# A nanobody against a DUF4279 protein, change by change

Our target was a DUF4279 domain-containing protein from Bacillales, and the sequence used may be just one domain of it. The site centered on a helical stretch and the loop after it, beside a second loop from earlier in the chain. It offered hydrophobic side chains among many charged ones.

The target: MDKTTIMVEFAVMGDEFPPDEVTKALSIKPTSSWLKGEKIADKNITRKETSWAISTGYEESLDMNEQLQKIIVLFENKKADLRRVSKLYELDCKFFVVIKIVENYCPGIYIDCALVDFLREIKAEIDMDLYVT

The starting binder, a nanobody of 117 residues: QVQLQESGGGLVQAGGSLRLSCAASGSSISRYNVGWYRQAPGKQRELVAVISRKGIDYADSVKGRFTISRDNAKNTVYLQMDSLRPEDTAVYYCNAVPRPSGFERYWGQGTQVTVSS

In silico complex, binder last:
């Protein structure tokens, strides 16, 4: 654990919706899902919204775009399906990127035209958290 | 609760047009996001058009040929289908998704569309 790591998670989120409908619309199994109001373990807080999500988990990397691509490739032929199910259930799409920087080994962070186009097509936001340890 | 009845299906030649209707009763259709699905024999249901509070969208296979619309006075959602192709042959279903909870979804019984070459 002495290396810089990156975790990428793509989430489809909404108020109250059945996550299985996203699975059916996309034919993609999530790595996690939860319902609004579910208790977060060992914490006195609950989930504020329902979520369907795919995560890489933390991996050693100095290249954010390589990690993003592991998720993006799953949706290459599914963008239109995602837009339709998202409108039907009033869902929002978001990438969460968490970077744990070790010993000042900062990763490359590229927001290239291909990434911008992908995010625009599915109306997704990207949220990056960087932690220097 | 809402009850949905589709109509307007039938047999049509390739290149022709049909207008499907999804008539709602028991509740105002304006309280729902509405989707049109289709299912061809041996295939999975496909969501081809959506009209929702967040806007309208179409499957790539029908974009430019199909138009979804809503008439609140008639409590009806329409699917105008132009330039029909044999690949559009399917049973078409309307689906109403209430807000804020999408667990109580409502389906019509479906209407057959057959496009001959």
């Amino acid at each position: 654990m002495d290396k810089t790591t990156i975790m990428v998670e793509f989430a489809v989120m909404g108020d109250e919706f059945p996550p299985d409908e996203v699975t059916k619309a996309l034919s993609i199994k999530p790595t996690s899902s939860w319902l609004k109001g579910e208790k977060i373990a060992d914490k006195n807080i609950t989930r504020k919204e329902t979520s369907w999500a795919i995560s890489t988990g933390y991996e050693e990397s100095l290249d954010m775009n390589e990690q993003l691509q592991k998720i993006i490739v799953l949706f290459e032929n599914k963008k239109a399906d995602l837009r339709r199910v998202s409108k039907l259930y009033e869902l929002d799409c978001k990438f969460f990127v968490v970077i744990k920087i070790v010993e000042n080994y900062c990763p490359g962070i590229y927001i290239d035209c291909a990434l911008v186009d992908f995010l625009r097509e599915i109306k997704a936001e990207i949220d990056m958290d960087l932690y220097v340890t | 609760q809402v009850q949905l009845q589709e109509s307007g299906g039938g047999l049509v030649q390739a290149g022709g047009s049909l207008r499907l209707s999804c008539a709602a009763s028991g509740s105002s259709i304006s309280r729902y996001n509405v989707g049109w699905y289709r299912q061809a024999p041996g295939k999975q249901r496909e969501l081809v058009a959506v009209i929702s509070r967040k806007g309208i969208d179409y499957a790539d296979s029908v974009k430019g040929r199909f138009t979804i619309s809503r008439d609140n006075a008639k409590n009806t959602v329409y699917l105008q289908m132009d330039s029909l192709r044999p690949e559009d042959t399917a049973v078409y279903y309307c689906n109403a998704v209430p807000r804020p909870s999408g667990f109580e979804r409502y389906w019509g019984q479906g209407t057959q569309v057959t496009v001959s070459s």

Every structure and outcome here came from a prediction model, and real binding may differ. Positions are numbered sequentially along each chain, without an antibody numbering scheme.

In the starting model, the binder's framework and CDR2 lay against target R84, K87 and L88, while CDR3 reached across to target E16, F17 and P18. We compared each variant with the parent, meaning the best design up to that point. All changes were made in the binder.

## K54L/F103V

The pair K54L/F103V was predicted to be harmful. In CDR2, K54 had formed a salt bridge with target D92; leucine lay against target K87 and E90 but had no charge to offer. In CDR3, F103 had covered target E16, F17, P18 and L35, whereas the smaller valine only grazed the first two. Either loss could have mattered, and we kept the parent.

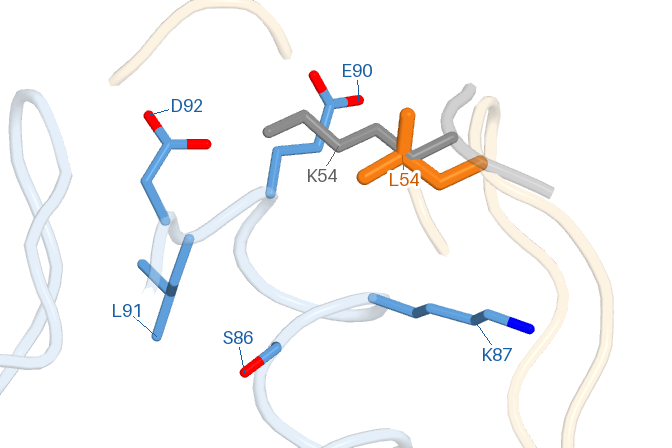
K54L near target K87, E90 and D92, with the old side chain in gray, the new one in orange and target residues in blue. These views use one predicted model apiece and draw its polar contacts as dashes; the text counts only contacts that most of the models share.

## R53Y/R105M

R53Y/R105M was predicted to be harmful. Each arginine had paired with a target glutamate, R53 in CDR2 with E90 and R105 in CDR3 with E21. The binder now sat differently, with tyrosine against target M13 and D92 and methionine against target I40 and I45. Removing two charged anchors may have let it move.

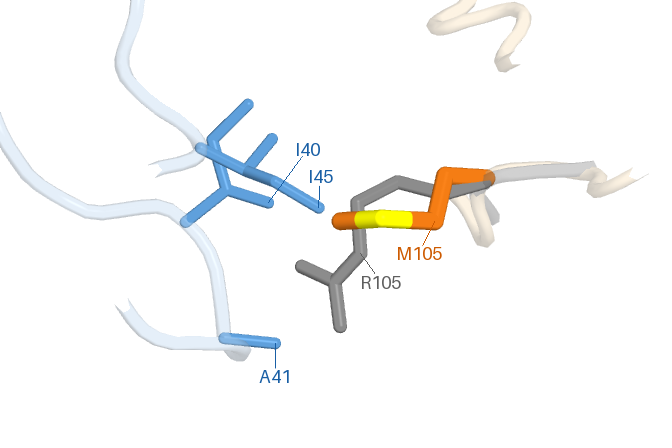
R105M with target I40, A41 and I45, the old binder laid onto the new pose.

## I56Q/Y58H

Two CDR2 changes, I56Q/Y58H, were predicted to be harmless, though no improvement. The backbone of I56 had hydrogen-bonded to target K87, which glutamine only brushed. Histidine, like the tyrosine before it, scarcely reached target R84. Neither side chain seemed to carry much of the interface, and the parent stayed.

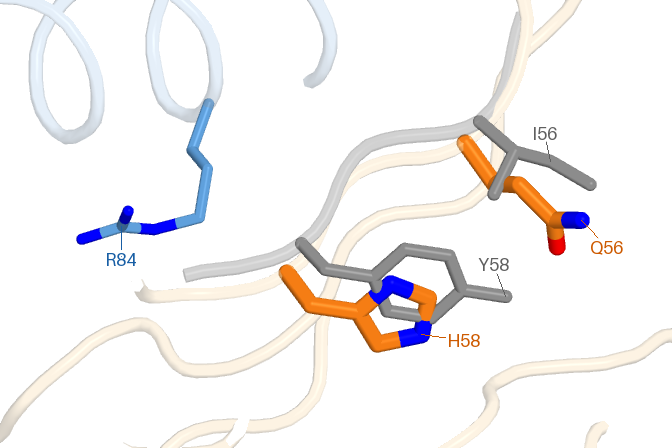
I56Q and Y58H beside target R84.

## A59E/G102I

With A59E/G102I, the prediction was for substantial harm. A59 in CDR2 had rested against target R84, and G102 in CDR3 had made a backbone-to-backbone hydrogen bond with target E16. The variant could not be placed reliably. Glutamate might seem a good partner for arginine, but either larger side chain may have crowded a close approach.

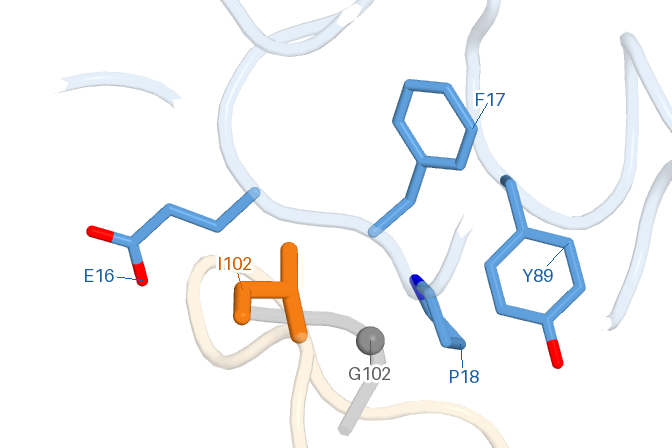
G102I laid onto the earlier pose, near target E16, F17, P18 and Y89.

## N33Y/R99Q

N33Y/R99Q was predicted to be very harmful. N33 in CDR1 had hydrogen-bonded to target E90 and to the backbone of target L88, while R99 in CDR3 had leaned on that same glutamate. No dependable pose emerged. Tyrosine would struggle to reproduce asparagine's short reach, and glutamine removed a positive charge beside an acid.

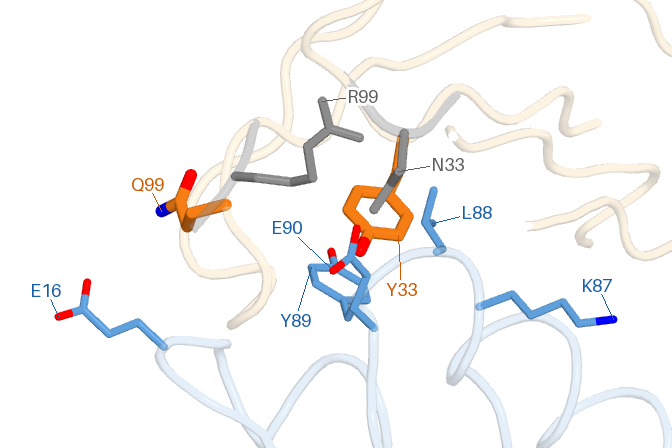
N33Y and R99Q laid onto the earlier pose, near target L88, Y89 and E90.

## G102Y/R105Q

In CDR3, G102Y/R105Q was predicted to do great harm. The glycine had bonded to the backbone of target E16, and the arginine had lain across target P18 and Y89 while pairing with E21. The pose became uncertain, perhaps from the added ring, the missing charge or both.

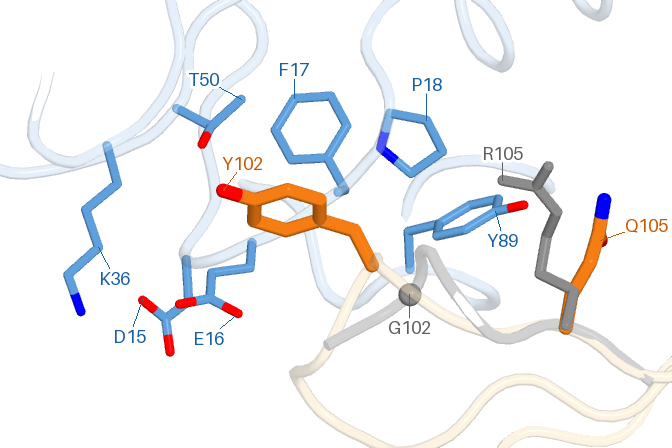
G102Y and R105Q laid onto the earlier pose, near target E16, F17, P18 and Y89.

## K54R/S101N

K54R/S101N was predicted to be helpful. Arginine kept lysine's salt bridge with target D92 and added hydrogen bonds to the backbone of target E90 and L91. Its broad guanidinium group can serve several acceptors at once, which plausibly suited this loop. In CDR3, asparagine still touched target E16 but lost serine's hydrogen bond to it.

Elsewhere, binder Y58 gained a backbone hydrogen bond to target R84, and binder R105 a hydrogen bond to target Y89. The contacts pointed toward K54R, although it was not tested alone. We carried both changes into the new parent.

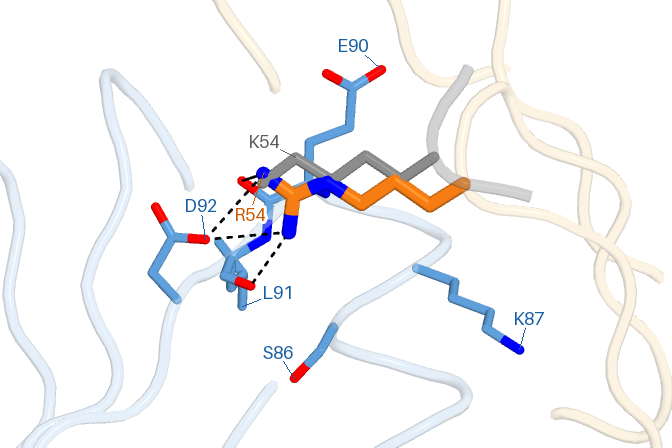
K54R with target E90, L91 and D92.

## V97T/N101D

V97T/N101D, both in CDR3, was predicted to be strongly harmful. V97 had nestled against target L88 and Y89, and N101 against target E16. The model found no convincing placement. These changes preserved shape but altered chemistry, likely putting a hydroxyl on a hydrophobic patch and an acid next to another acid.

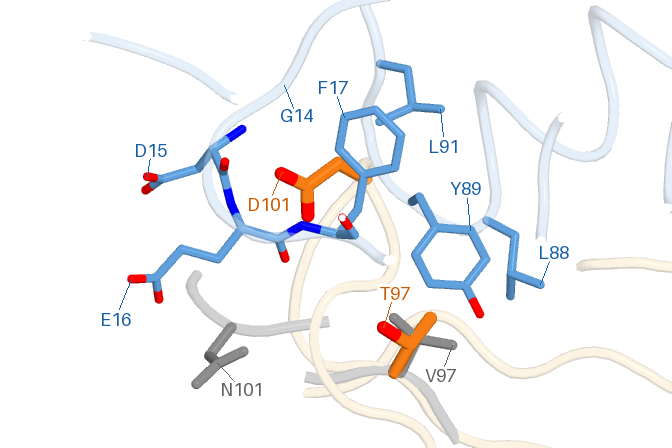
V97T and N101D laid onto the earlier pose, near target D15, E16, L88 and Y89.

## R54Y/R105Q

The combination R54Y/R105Q was predicted to be harmful. The salt bridges to target D92 and E21 both disappeared, and the binder adopted another pose. Tyrosine hydrogen-bonded to target D92 and the backbone of M13, while glutamine met target I45. These new contacts apparently did not compensate, and we retained the parent.

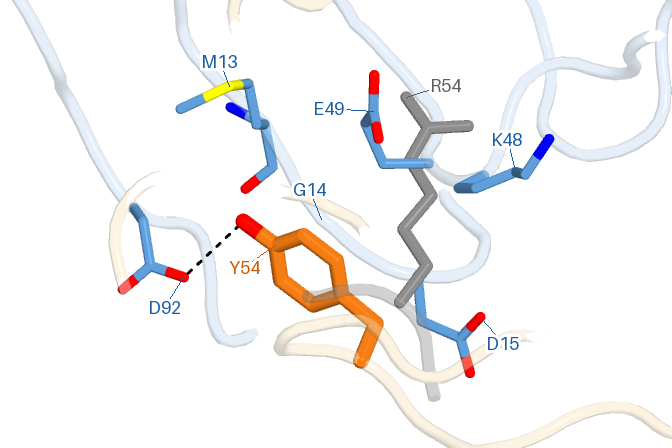
R54Y with target M13, G14, D15, E49 and D92, the old binder laid onto the new pose.

## P100E/F103L

P100E/F103L was predicted to be helpful. At this CDR3 tip, proline had rested on target D15, whereas glutamate hardly touched target D15 or E16. Leucine kept phenylalanine's contacts with target E16, F17 and P18 but gave up L35, and binder N101 eased away from target E16.

The contacts did not explain the gain, though removing proline may have relaxed the loop. Leucine did cover the patch better than valine had. This variant became the parent.

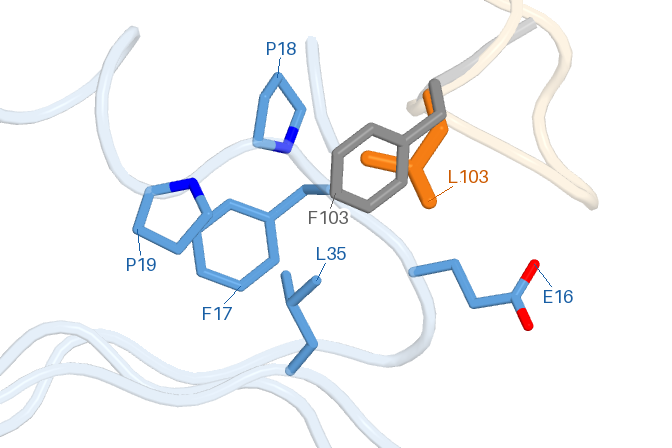
F103L with target E16, F17, P18 and L35.

## R54K/G55A

For R54K/G55A, the predicted harm was large. R54 had engaged target E90, L91 and D92, while its CDR2 neighbor G55 had only skimmed target K87. No reliable pose remained. Lysine had been workable in the starting design, which cast suspicion on alanine: the turn may have needed glycine's backbone freedom. The pair could not settle that.

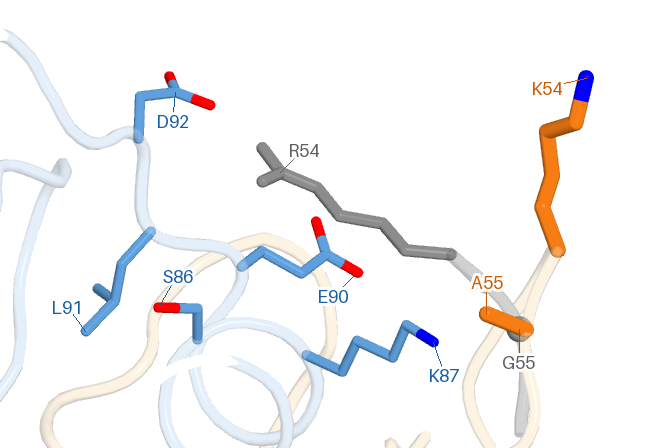
R54K and G55A laid onto the earlier pose, near target K87, E90, L91 and D92.

## D57Y/R105M

D57Y/R105M was predicted to be severely harmful. D57 in CDR2 had formed salt bridges with target R83 and K87, and R105 with target E21. With neutral replacements, the binder had no well-defined position, possibly because it had lost charge pairing on both the basic and acidic sides of the site.

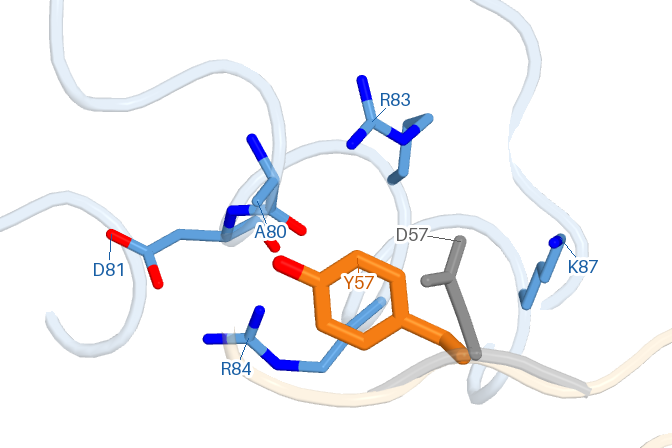
D57Y laid onto the earlier pose, near target R83, R84 and K87.

## S52T/N101F

Heavy harm was predicted for S52T/N101F. S52 in CDR2 had sat against target K87 and hydrogen-bonded to its backbone, while N101 had little contact with target E16. The placement was unreliable. Threonine retained a hydroxyl, but its methyl group may have been too much, or phenylalanine may have fitted poorly beside the acidic loop.

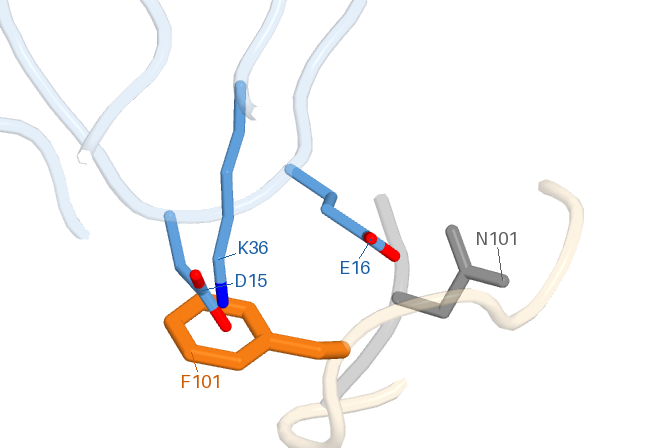
N101F laid onto the earlier pose, near target D15, E16 and K36.

## R99G/R105A

R99G/R105A was predicted to be very harmful. In the parent, these CDR3 arginines had formed salt bridges with target E90 and E21, respectively. The binder shifted to a different pose, with glycine just brushing target E49 and F96, and alanine target I45. Neither small residue could replace an arginine's charge or reach.

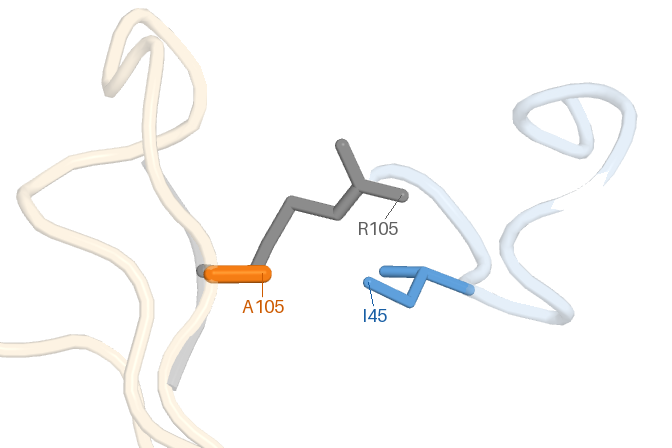
R105A with target I45, the old binder laid onto the new pose.

## G102H/R105Q

G102H/R105Q was predicted to be highly harmful. Histidine kept the backbone hydrogen bond to target E16 and added contacts with target F17, Y89 and E90. Glutamine hydrogen-bonded to target E21 and Y89, but lacked arginine's salt bridge and its packing on target P18 and Y89. Binder L47 also lost contact with target L88. The new contacts looked reasonable, so the size of the setback was only partly explained.

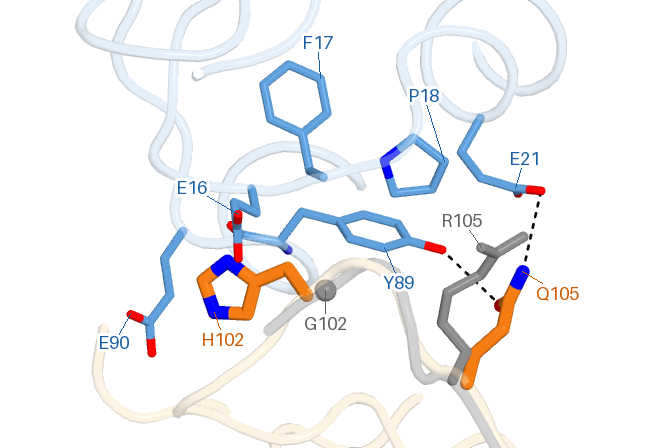
G102H and R105Q with target E16, F17, P18, E21, Y89 and E90.

## G102D/L103M

The neighboring changes G102D/L103M were predicted to do major harm. G102 had bonded to the backbone of target E16, and L103 had covered target E16, F17 and P18. The model gave no trustworthy pose. Methionine resembles leucine, so aspartate was the likelier culprit, adding bulk and negative charge near target D15 and E16.

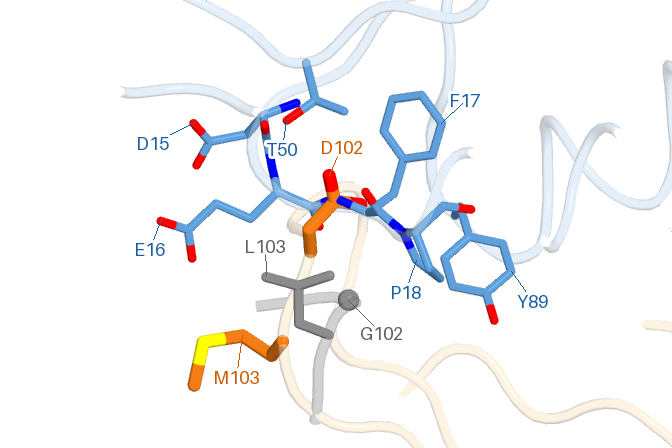
G102D and L103M laid onto the earlier pose, near target D15, E16, F17 and P18.

## V50W/A59S

In CDR2, V50W/A59S was predicted to be strongly harmful. V50 had fitted against target R84, K87 and L88, while A59 by now only grazed target R84. The binder could not be positioned with confidence. Tryptophan probably overfilled the space against the helix, although serine's part was not isolated.

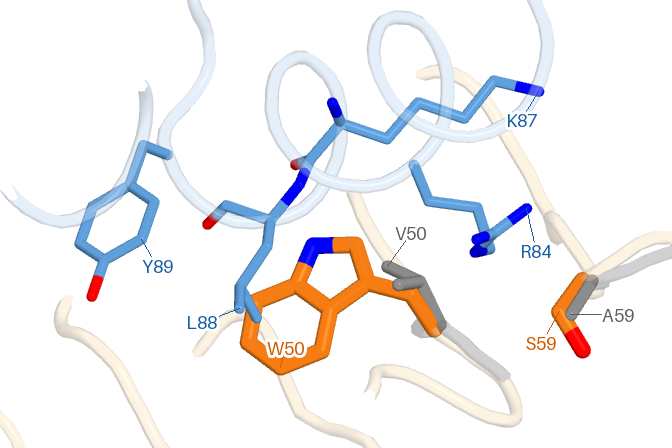
V50W and A59S laid onto the earlier pose, near target R84, K87, L88 and Y89.

## S52G/R105A

S52G/R105A was predicted to be severely harmful. Glycine removed the hydroxyl from a position bonded to the backbone of target K87, and alanine removed the side chain spanning target P18, E21 and Y89. No credible pose was found, perhaps because both loops lost an anchor together.

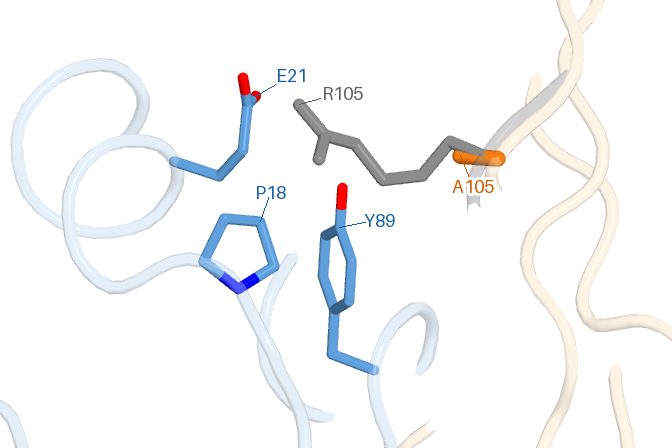
R105A laid onto the earlier pose, near target P18, E21 and Y89.

## The resulting design

The best design carried K54R/P100E/S101N/F103L. It was predicted to be far better than the start, and its interface was modelled with confidence.

Its sequence: QVQLQESGGGLVQAGGSLRLSCAASGSSISRYNVGWYRQAPGKQRELVAVISRRGIDYADSVKGRFTISRDNAKNTVYLQMDSLRPEDTAVYYCNAVPRENGLERYWGQGTQVTVSS

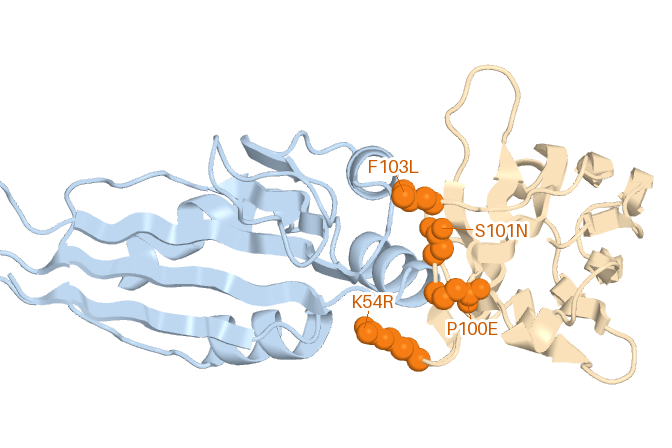
The whole final complex, with the target in pale blue, the binder in pale orange and the side chains that differ from the start as orange spheres.

## What this target wants

The predictions favored a compact hydrophobic center ringed by matched charges. Binder Y37, L47, V50 and V97 gathered around target L88, while leucine at binder position 103 covered target F17 and P18. Small polar side chains, binder N33 and S52, reached the backbone of target L88 and K87.

Around that center, the favored design placed binder arginines against target acids: R53 and R99 at E90, R54 at D92, and R105 at E21. Binder D57 supplied the opposite charge for target R83 and K87. Every variant that replaced binder R105 or G102 fared worse, whereas binder positions 56 and 58 tolerated change.

Because changes came in pairs, each individual assignment remains an inference. Taken together, the predictions argued for keeping glycine at binder position 102 and probably 55, and against neutralizing the salt bridges, adding bulk at positions 33, 50 or 52, making 97 polar, or placing acids at 101 or 102.